The target is an OsmC-like protein from Lactobacillus. The site is a broad, largely hydrophobic surface formed by helices, strands and their neighboring loops, and the starting design is a helical minibinder of 86 residues. All structures and outcomes here are computed rather than measured, so read each effect on binding as a prediction.

Target sequence: MTISTFGVSVHTTENKGEYLARARNFQIPFVAGSSDKKNKGITSIEGILVALASCETIVTSDFYKKQKWPFNNFYLAPTFLDNKLQVKFHLNKHYYWAFDDIKQAIVDGSPVYDNIVRAIPIGINQSKENENDRQNIENS

Starting design: GDDDDDGLFTEEELDFIYRAMGNFLEYVIDNGYGAEEAQELYERLEAIRDSDLSDEEKEEELVPFVAEFVLFVIFNFGSFFRRRDQ

Predicted structure:
């Protein structure tokens, strides 16, 4: 049996409500719903959030490539709360000015955004670091 | 009701899950890359939703199905973007 990029399997475990999802040599534990099992794997909602954030990360990385910017670390933090999806962008300070352009690239060019925004409201915002902490360290 | 509180998902979570997965699978089917696997997933999703299974049984089937869907998206998603950019 050949595992392909489209082929996955999900296995039960000895514990009810705990599953092991496999794609090629990668494994991700999933759990059914309850708060006590969240230390054993990710929930279904968390899995969908990771899939969405991965897509937006790809769009953001492609925006960097189009601008010919050097790669640097950034991350996205999606949450599902009160029947809406929030995505916080944590960009390098050097690129805070580009956030609106990156957001527009997602809105204009992400089929995942297009299909999810039809199902649930999506807010896209960025989180900025507190510069006062750096200033205080320098003064002490 | 009270039966919903005993389930694996809230009503809001179920609505989101069904709609998000359905929308994305329809997109993949329309665009060709992975369309056969996406069609299979879509038909299985409809089968769960439309079955005579109890609400608890449907939710129990959804957990491993969502896991399968998530991995399908993660490992194939970049191909969908590159095609549209051309």
């Amino acid at each position: 049996m050949t595992i392909s990029t489209f082929g996955v399997s999900v296995h039960t475990t000895e514990n009810k409500g705990e599953y092991l999802a496999r794609a090629r040599n990668f494994q991700i534990p999933f759990v059914a719903g309850s708060s006590d099992k969240k230390n054993k794997g990710i929930t279904s909602i968390e899995g969908i959030l990771v899939a969405l954030a991965s897509c937006e990360t790809i769009v953001t990385s492609d925006f960097y490539k189009k601008q010919k910017w050097p790669f640097n670390n950034f991350y996205l933090a999606p949450t599902f709360l009160d029947n809406k999806l929030q995505v916080k962008f944590h960009l390098n300070k050097h690129y805070y000015w580009a956030f609106d352009d990156i957001k527009q690239a997602i809105v204009d060019g992400s089929p995942v955004y297009d299909n999810i925004v039809r199902a649930i409201p999506i807010g896209i915002n960025q989180s900025k670091e507190n510069e006062n902490d750096r200033q205080n360290i320098e003064n002490s | 009701g009270d039966d919903d509180d005993d389930g694996l998902f809230t009503e809001e979570e179920l609505d989101f899950i069904y709609r998000a997965m359905g929308n994305f699978l329809e997109y993949v089917i329309d665009n060709g890359y992975g369309a056969e696997e996406a069609q299979e997933l879509y038909e299985r999703l409809e089968a769960i939703r439309d079955s005579d299974l109890s609400d608890e049984e449907k939710e129990e089937e959804l957990v491993p199905f969502v896991a399968e869907f998530v991995l399908f998206v993660i490992f194939n998603f970049g191909s969908f973007f590159r095609r549209r950019d051309q």

## Variant 1: positions 84 and 85

What happens to binding if we go with R84Y and D85N? It is predicted to improve greatly.

Both mutations sit at the end of the binder's third helix. Arg84 only grazes target Pro111, whereas Tyr84 rests against it and Gly109. Asp85 forms a salt bridge with target Lys66 but lies near the like-charged Asp62. Neutral Asn85 instead hydrogen-bonds to the target's Gly109 backbone. Better packing and less repulsion may both contribute, and the pair enters the working design.

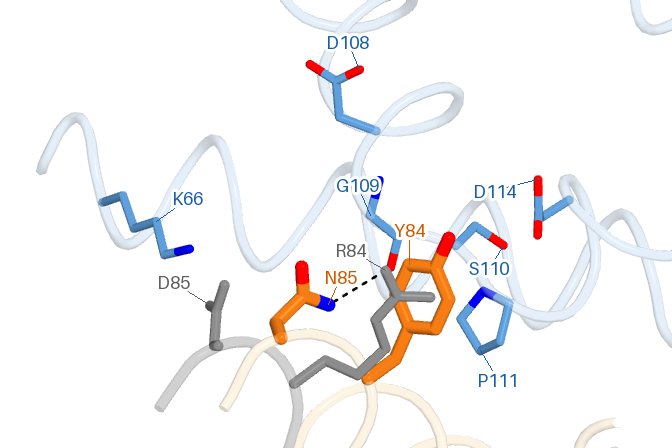
R84Y and D85N near target Lys66, Gly109 and Pro111, with old side chains gray, new ones orange and target residues blue. Only one of the repeated predictions is pictured each time, with dashes for its possible hydrogen bonds; a bond that most other predictions lack is treated as absent in the text.

## Variant 2: positions 23 and 84

After N23D and Y84F, does predicted binding go down? Yes, steeply.

Asn23, in the binder's first helix, hydrogen-bonds to the backbone of target Asn115. Aspartate cannot donate such a bond, and phenylalanine removes the Tyr84 hydroxyl. Either loss could matter, but the variant cannot be placed reliably on the target, so its contacts are unknown. Neither mutation is kept.

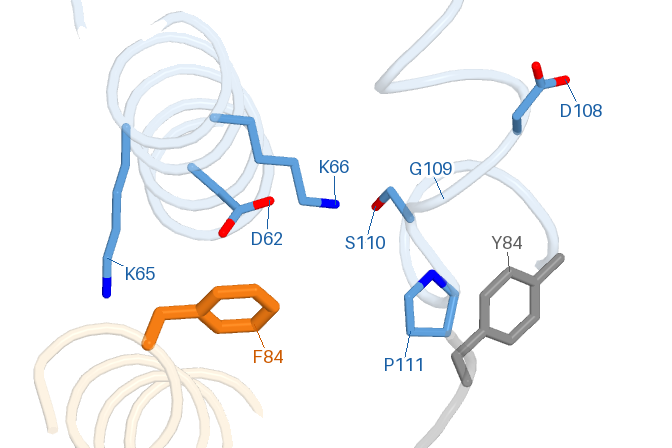
Y84F laid onto the working design's pose, near target Gly109 and Pro111.

## Variant 3: positions 64, 75 and 84

What do P64H, F75N and Y84L do to the binder's affinity? They lower the predicted affinity sharply.

In the working design's third helix, Pro64 meets target Tyr19, Phe75 meets target Ala23, Arg24 and Phe26, and Tyr84 covers target Gly109 and Pro111. Replacing these rings may loosen packing along the helix, though there is no trustworthy model of the new complex to show it. The working design stands.

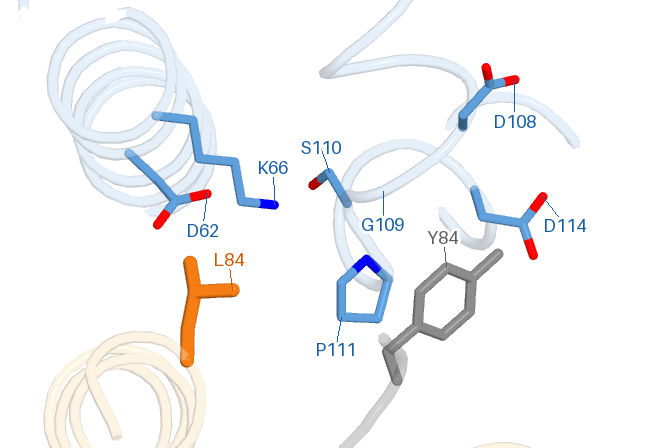
Y84L overlaid on the working design's pose, beside target Gly109 and Pro111.

## Variant 4: positions 55, 69 and 81

What happens to binding with D55N, F69W and F81Y? The prediction is that it improves.

All three lie in the third helix. Tyr81 keeps the phenylalanine's contacts with target Val59, Asp62 and Gly109 and adds a hydrogen bond to Asp62. Trp69 brushes target Ala51 and Ile116, where Phe69 has no lasting contact, and position 55 stays off the interface. Binder Asn23 loses its hold on target Asn115. The new hydrogen bond is a plausible but unisolated cause, and all three mutations carry forward.

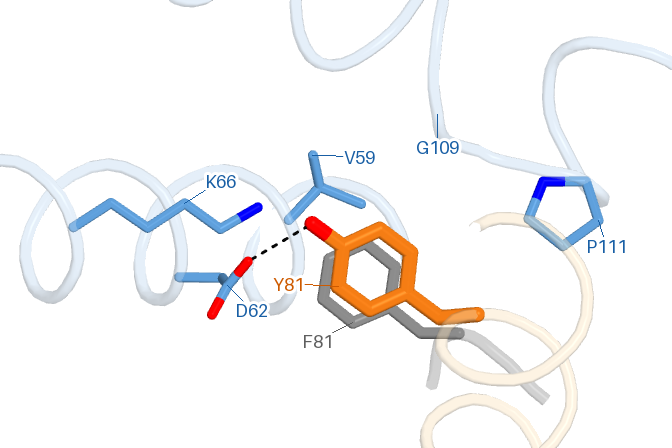
F81Y among target Val59, Asp62 and Gly109.

## Variant 5: positions 27, 74 and 77

With Y27M, I74L and F77A in place, does modeled binding fall? Yes, it falls.

Binder Phe77 reaches across target Cys55, Ile58, Val59, Pro111 and Val112, while alanine only skims Cys55 and Ile58. In the first helix, Met27 keeps target Asn115 but loses Pro111. Leu74 adds target Val50 to the existing Ala51 contact. The lost hydrophobic packing may outweigh that gain, and the variant is set aside.

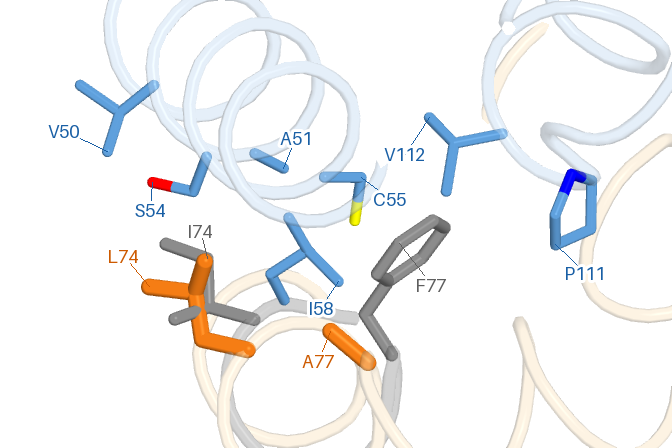
F77A and I74L near target Val50, Ala51, Cys55 and Ile58.

## Variant 6: positions 37, 68 and 70

How do E37N, E68L and V70K affect affinity? They are predicted to reduce it greatly.

Glu37, in the second helix, has no stable target contact, and Glu68 only grazes target Val10. Val70, however, sits against target Phe30, Gly47 and Ile48, a nonpolar setting that probably suits a long, charged lysine poorly. No dependable bound structure emerges to check this, and the mutations are dropped.

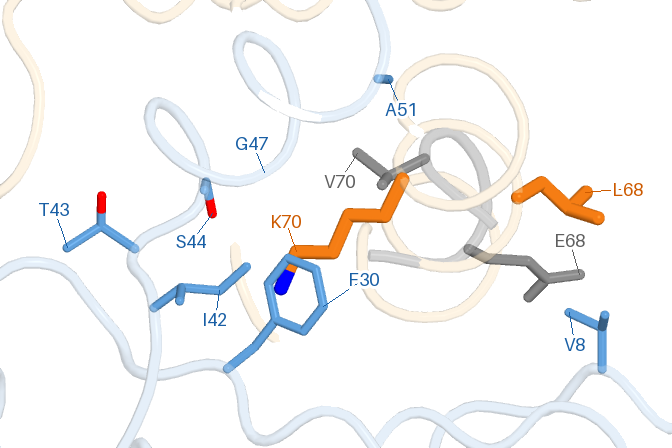
V70K and E68L laid onto the working design's pose, near target Val8, Phe30 and Gly47.

## Variant 7: positions 19, 44 and 65

What happens if we go with R19K, R44E and F65L? Predicted binding gets stronger.

Lys19, in the first helix, still lies against target Ala119 but lacks the arginine's hydrogen bond to its backbone. Binder positions 44 and 65 make no persistent contact before or after. Elsewhere, binder Ile17 gains target Ile45 and Ile48, and Asn23 recovers its bond to target Asn115, while some other packing disappears. The mutated residues' own contacts do not explain the gain. All three mutations join the working design.

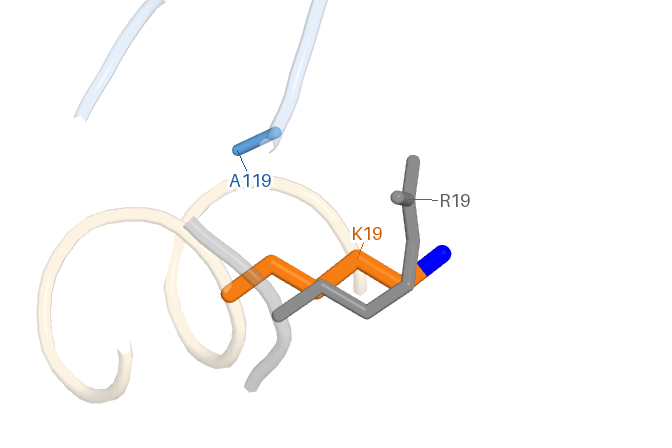
R19K beside target Ala119.

## Variant 8: positions 24, 67 and 68

After F24T, A67F and E68L, is binding expected to go down? Yes, by a large margin.

Phe24, in the first helix, covers target Pro111, Val112 and Asn115, but threonine retains only a faint touch on Asn115. Ala67 faces target Val10 and Phe30, and Phe67 extends to Thr43 and Ser44 as well. Leu68 settles along target Val8 to Val10, which the glutamate hardly reaches. Losing one ring and crowding in another may outweigh these additions. None is retained.

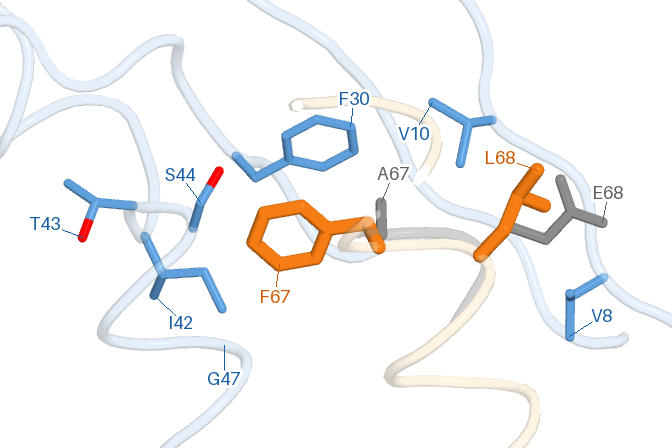
A67F and E68L near target Val8, Val10, Phe30 and Ser44.

## Variant 9: positions 19, 67 and 84

What do K19V, A67Y and Y84F do to affinity? The computed affinity drops sharply.

Val19 keeps the contact with target Ala119. Phe84 holds target Gly109 and Pro111 but loses Ser110. Tyr67 adds target Tyr19 and Ser44 to the alanine's contacts, while binder Glu59 loses its hydrogen bond to the target's Gly33 backbone. A large ring at 67 may displace the helix, which would also fit the previous variant. The working design is unchanged.

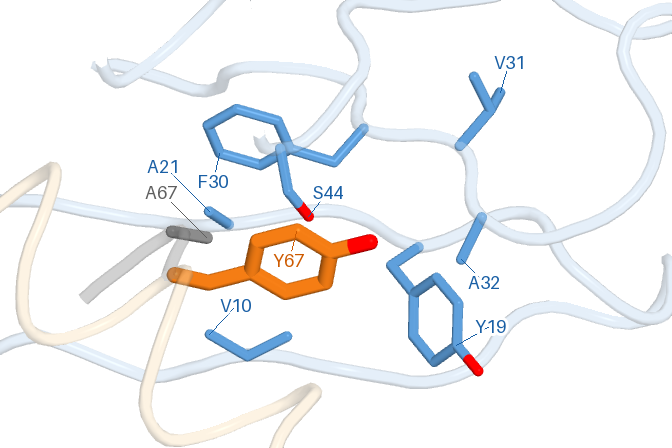
A67Y among target Val10, Tyr19, Phe30 and Ser44.

## Variant 10: positions 68, 75 and 77

What becomes of binding with E68H, F75Y and F77W? It is predicted to weaken.

His68 loses the glutamate's light touch on target Val10. Tyr75 meets target Ile3 instead of Phe6 and Ala23. Trp77 keeps target Cys55, Ile58 and Val59 but gives up Pro111 and Val112. The larger, more polar rings seem to fit these nonpolar patches less well, and the variant is not kept.

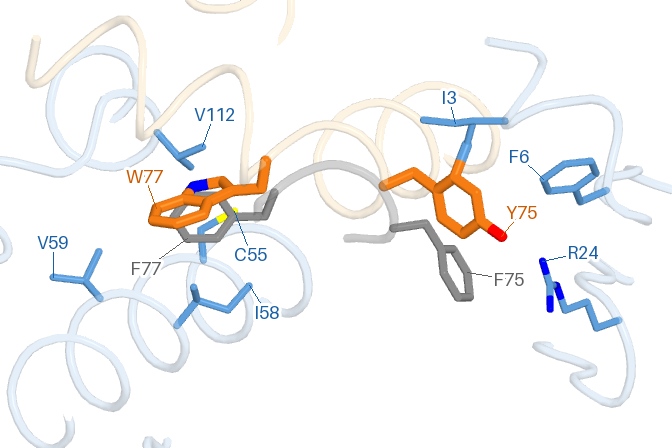
F77W and F75Y near target Ile3, Phe6, Cys55 and Ile58.

## Variant 11: positions 12, 75 and 77

Following E12R, F75V and F77G, does predicted binding go down? No, it stays about level.

Arg12, in the first helix, loses a marginal contact with target Asn83. Val75 only skims target Val8 and Ala23, and Gly77 only skims target Cys55 and Ile58, so most of both phenylalanines' packing is gone. Gains elsewhere, including binder Val70 against target Ile48 and Leu71 against target Ala23, may compensate, but the contacts do not fully explain the result. It cautions against blaming variant 5 on F77A alone. The working design stays.

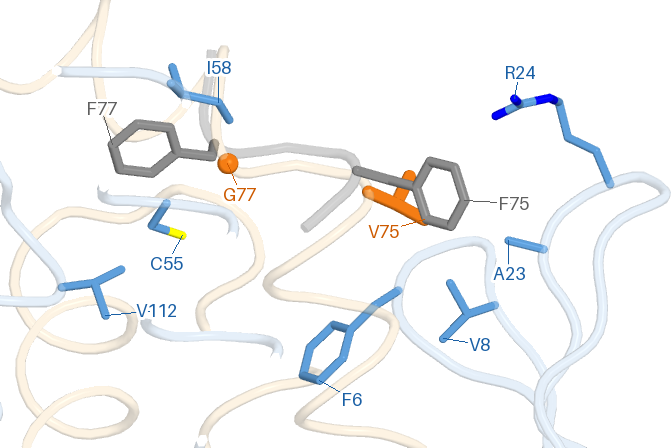
F77G and F75V near target Val8, Ala23, Cys55 and Ile58.

## Variant 12: positions 60, 81 and 84

What effect do E60N, Y81F and Y84D have on affinity? They lower it greatly in the prediction.

Glu60, in the third helix, contacts target Lys16 and hydrogen-bonds to the Gly17 backbone, whereas Asn60 merely brushes target Tyr19, Ala32 and Gly33. Phe81 loses the bond to target Asp62 and shifts to Ile58 and Pro111. Asp84 lets go of target Gly109 to Pro111. The helix probably loses anchoring toward both ends, and the mutations are discarded.

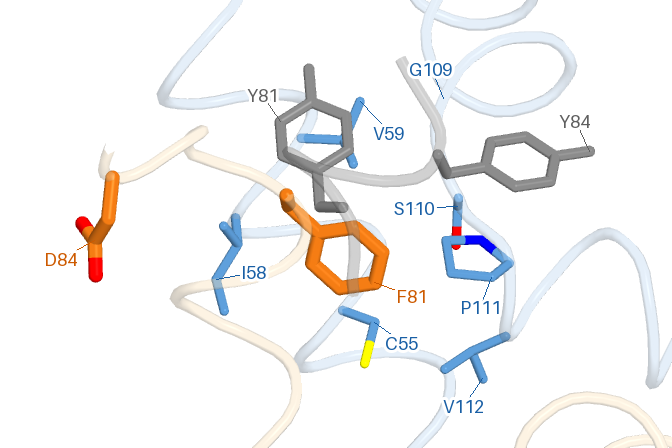
Y81F and Y84D near target Ile58, Gly109 and Pro111.

## Variant 13: positions 20, 70 and 84

What happens to binding if we take A20G, V70I and Y84A? Modeled binding gets much weaker.

Ile70 adds target Phe30 and Ile48 to the valine's Gly47 contact, but Ala84 no longer reaches the patch around target Pro111. Position 20 remains loosely against target Ile116 and Ala119, though glycine may destabilize the first helix, where Ile17 loses target Ile45 and Ile48. These effects cannot be separated, and nothing carries forward.

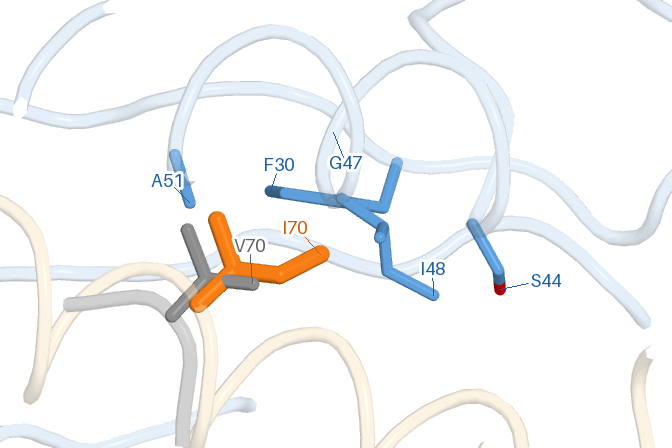
V70I beside target Phe30, Gly47 and Ile48.

## Variant 14: positions 64 and 70

After P64L and V70H, does computed binding decline? Yes, it declines steeply.

Leu64 meets target Val10 and Tyr19 just as proline does. His70 adds target Phe30 and Val50 and a hydrogen bond to the Gly47 backbone, so lost contacts do not explain the drop. Burying a polar ring may be costly, or replacing proline may alter the helix's shape. The working design keeps Pro64 and Val70.

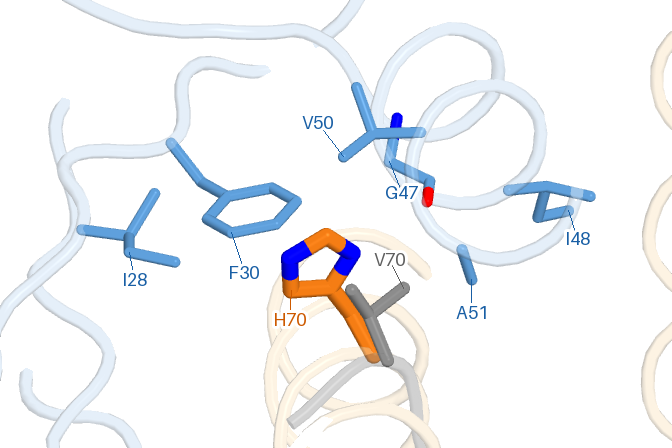
V70H among target Phe30, Gly47 and Val50.

## Variant 15: positions 16, 20 and 81

What do F16L, A20L and Y81F do to affinity for the target? They cut the predicted affinity substantially.

Phe16, in the first helix, nestles among target Ile48, Phe80, Leu85, Ile116 and Ile120, of which Leu16 keeps only Phe80 and Ile120. Leu20 reaches further than alanine and picks up target Ile48 and Ile116. Phe81 preserves the tyrosine's packing but not its bond to target Asp62. An underfilled pocket and the missing bond are both plausible causes. The variant is left behind.

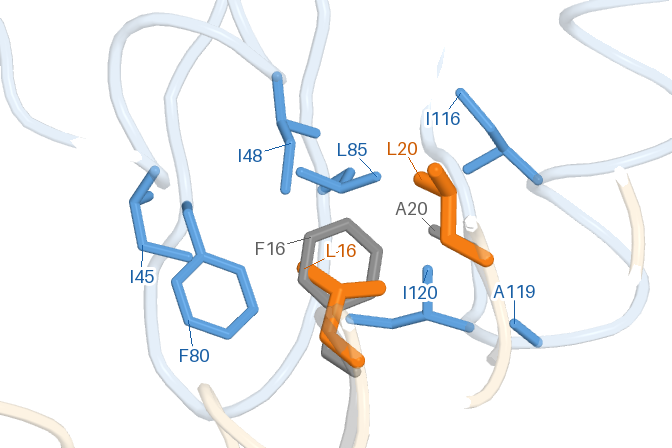
F16L and A20L near target Ile48, Phe80, Leu85 and Ile116.

## Variant 16: positions 7, 63 and 81

What happens to binding with G7D, V63N and Y81F? It is predicted to become far weaker.

Binder position 7, in a loop, only grazes the region around target Gly33 either way. Val63 lies against target Tyr19, Phe30, Val31 and Ala32, while Asn63 keeps just Tyr19 and hydrogen-bonds to target Ser44. Phe81 again lacks the bond to target Asp62. The new polar contact probably cannot repay these losses, and the mutations are not adopted.

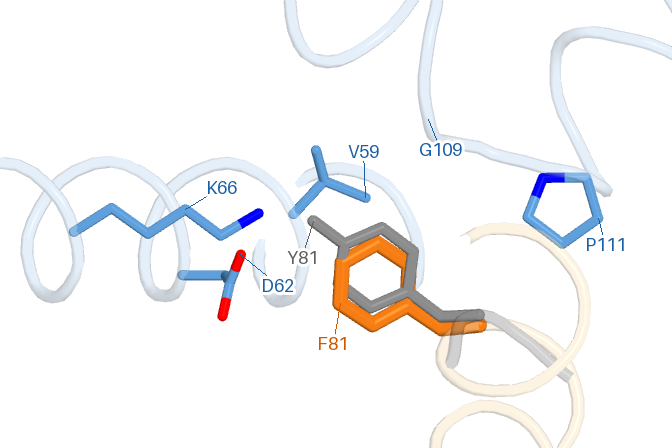
Y81F beside target Val59, Asp62 and Gly109.

## The resulting design

The best design overall is variant 7, which carries R19K, R44E, D55N, F65L, F69W, F81Y, R84Y and D85N. It is predicted to bind far better than the start, and its interface is modeled with confidence.

Final sequence: GDDDDDGLFTEEELDFIYKAMGNFLEYVIDNGYGAEEAQELYEELEAIRDSDLSNEEKEEELVPLVAEWVLFVIFNFGSFYRRYNQ

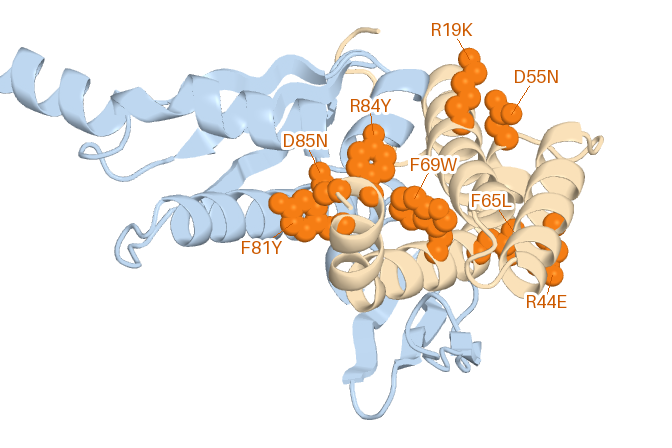
The final complex, with the target pale blue, the binder pale orange and side chains that differ from the start as orange spheres.

## What does this target want from a binder?

The predictions favor a hydrophobic face on the binder's first and third helices, edged with hydrogen bonds. On the first helix, aromatic Phe16 fills the pocket around target Ile48 and Phe80, Phe24 covers target Pro111 and Val112, and Asn23 bonds to the target's Asn115 backbone.

On the third helix, they favor compact, nonpolar residues at 63, 64, 67 and 70. Its end does best with Tyr81 bonding to target Asp62, Tyr84 lying against target Pro111, and neutral Asn85 bonding to target Gly109. Phe75 and Phe77 supply packing but appear replaceable in at least one combination.

The predictions argue against large rings at binder position 67, larger or polar residues at 70, smaller ones at 16 or 24, and replacing either Tyr81 or Tyr84. Because every variant combines mutations, each of these preferences remains an inference.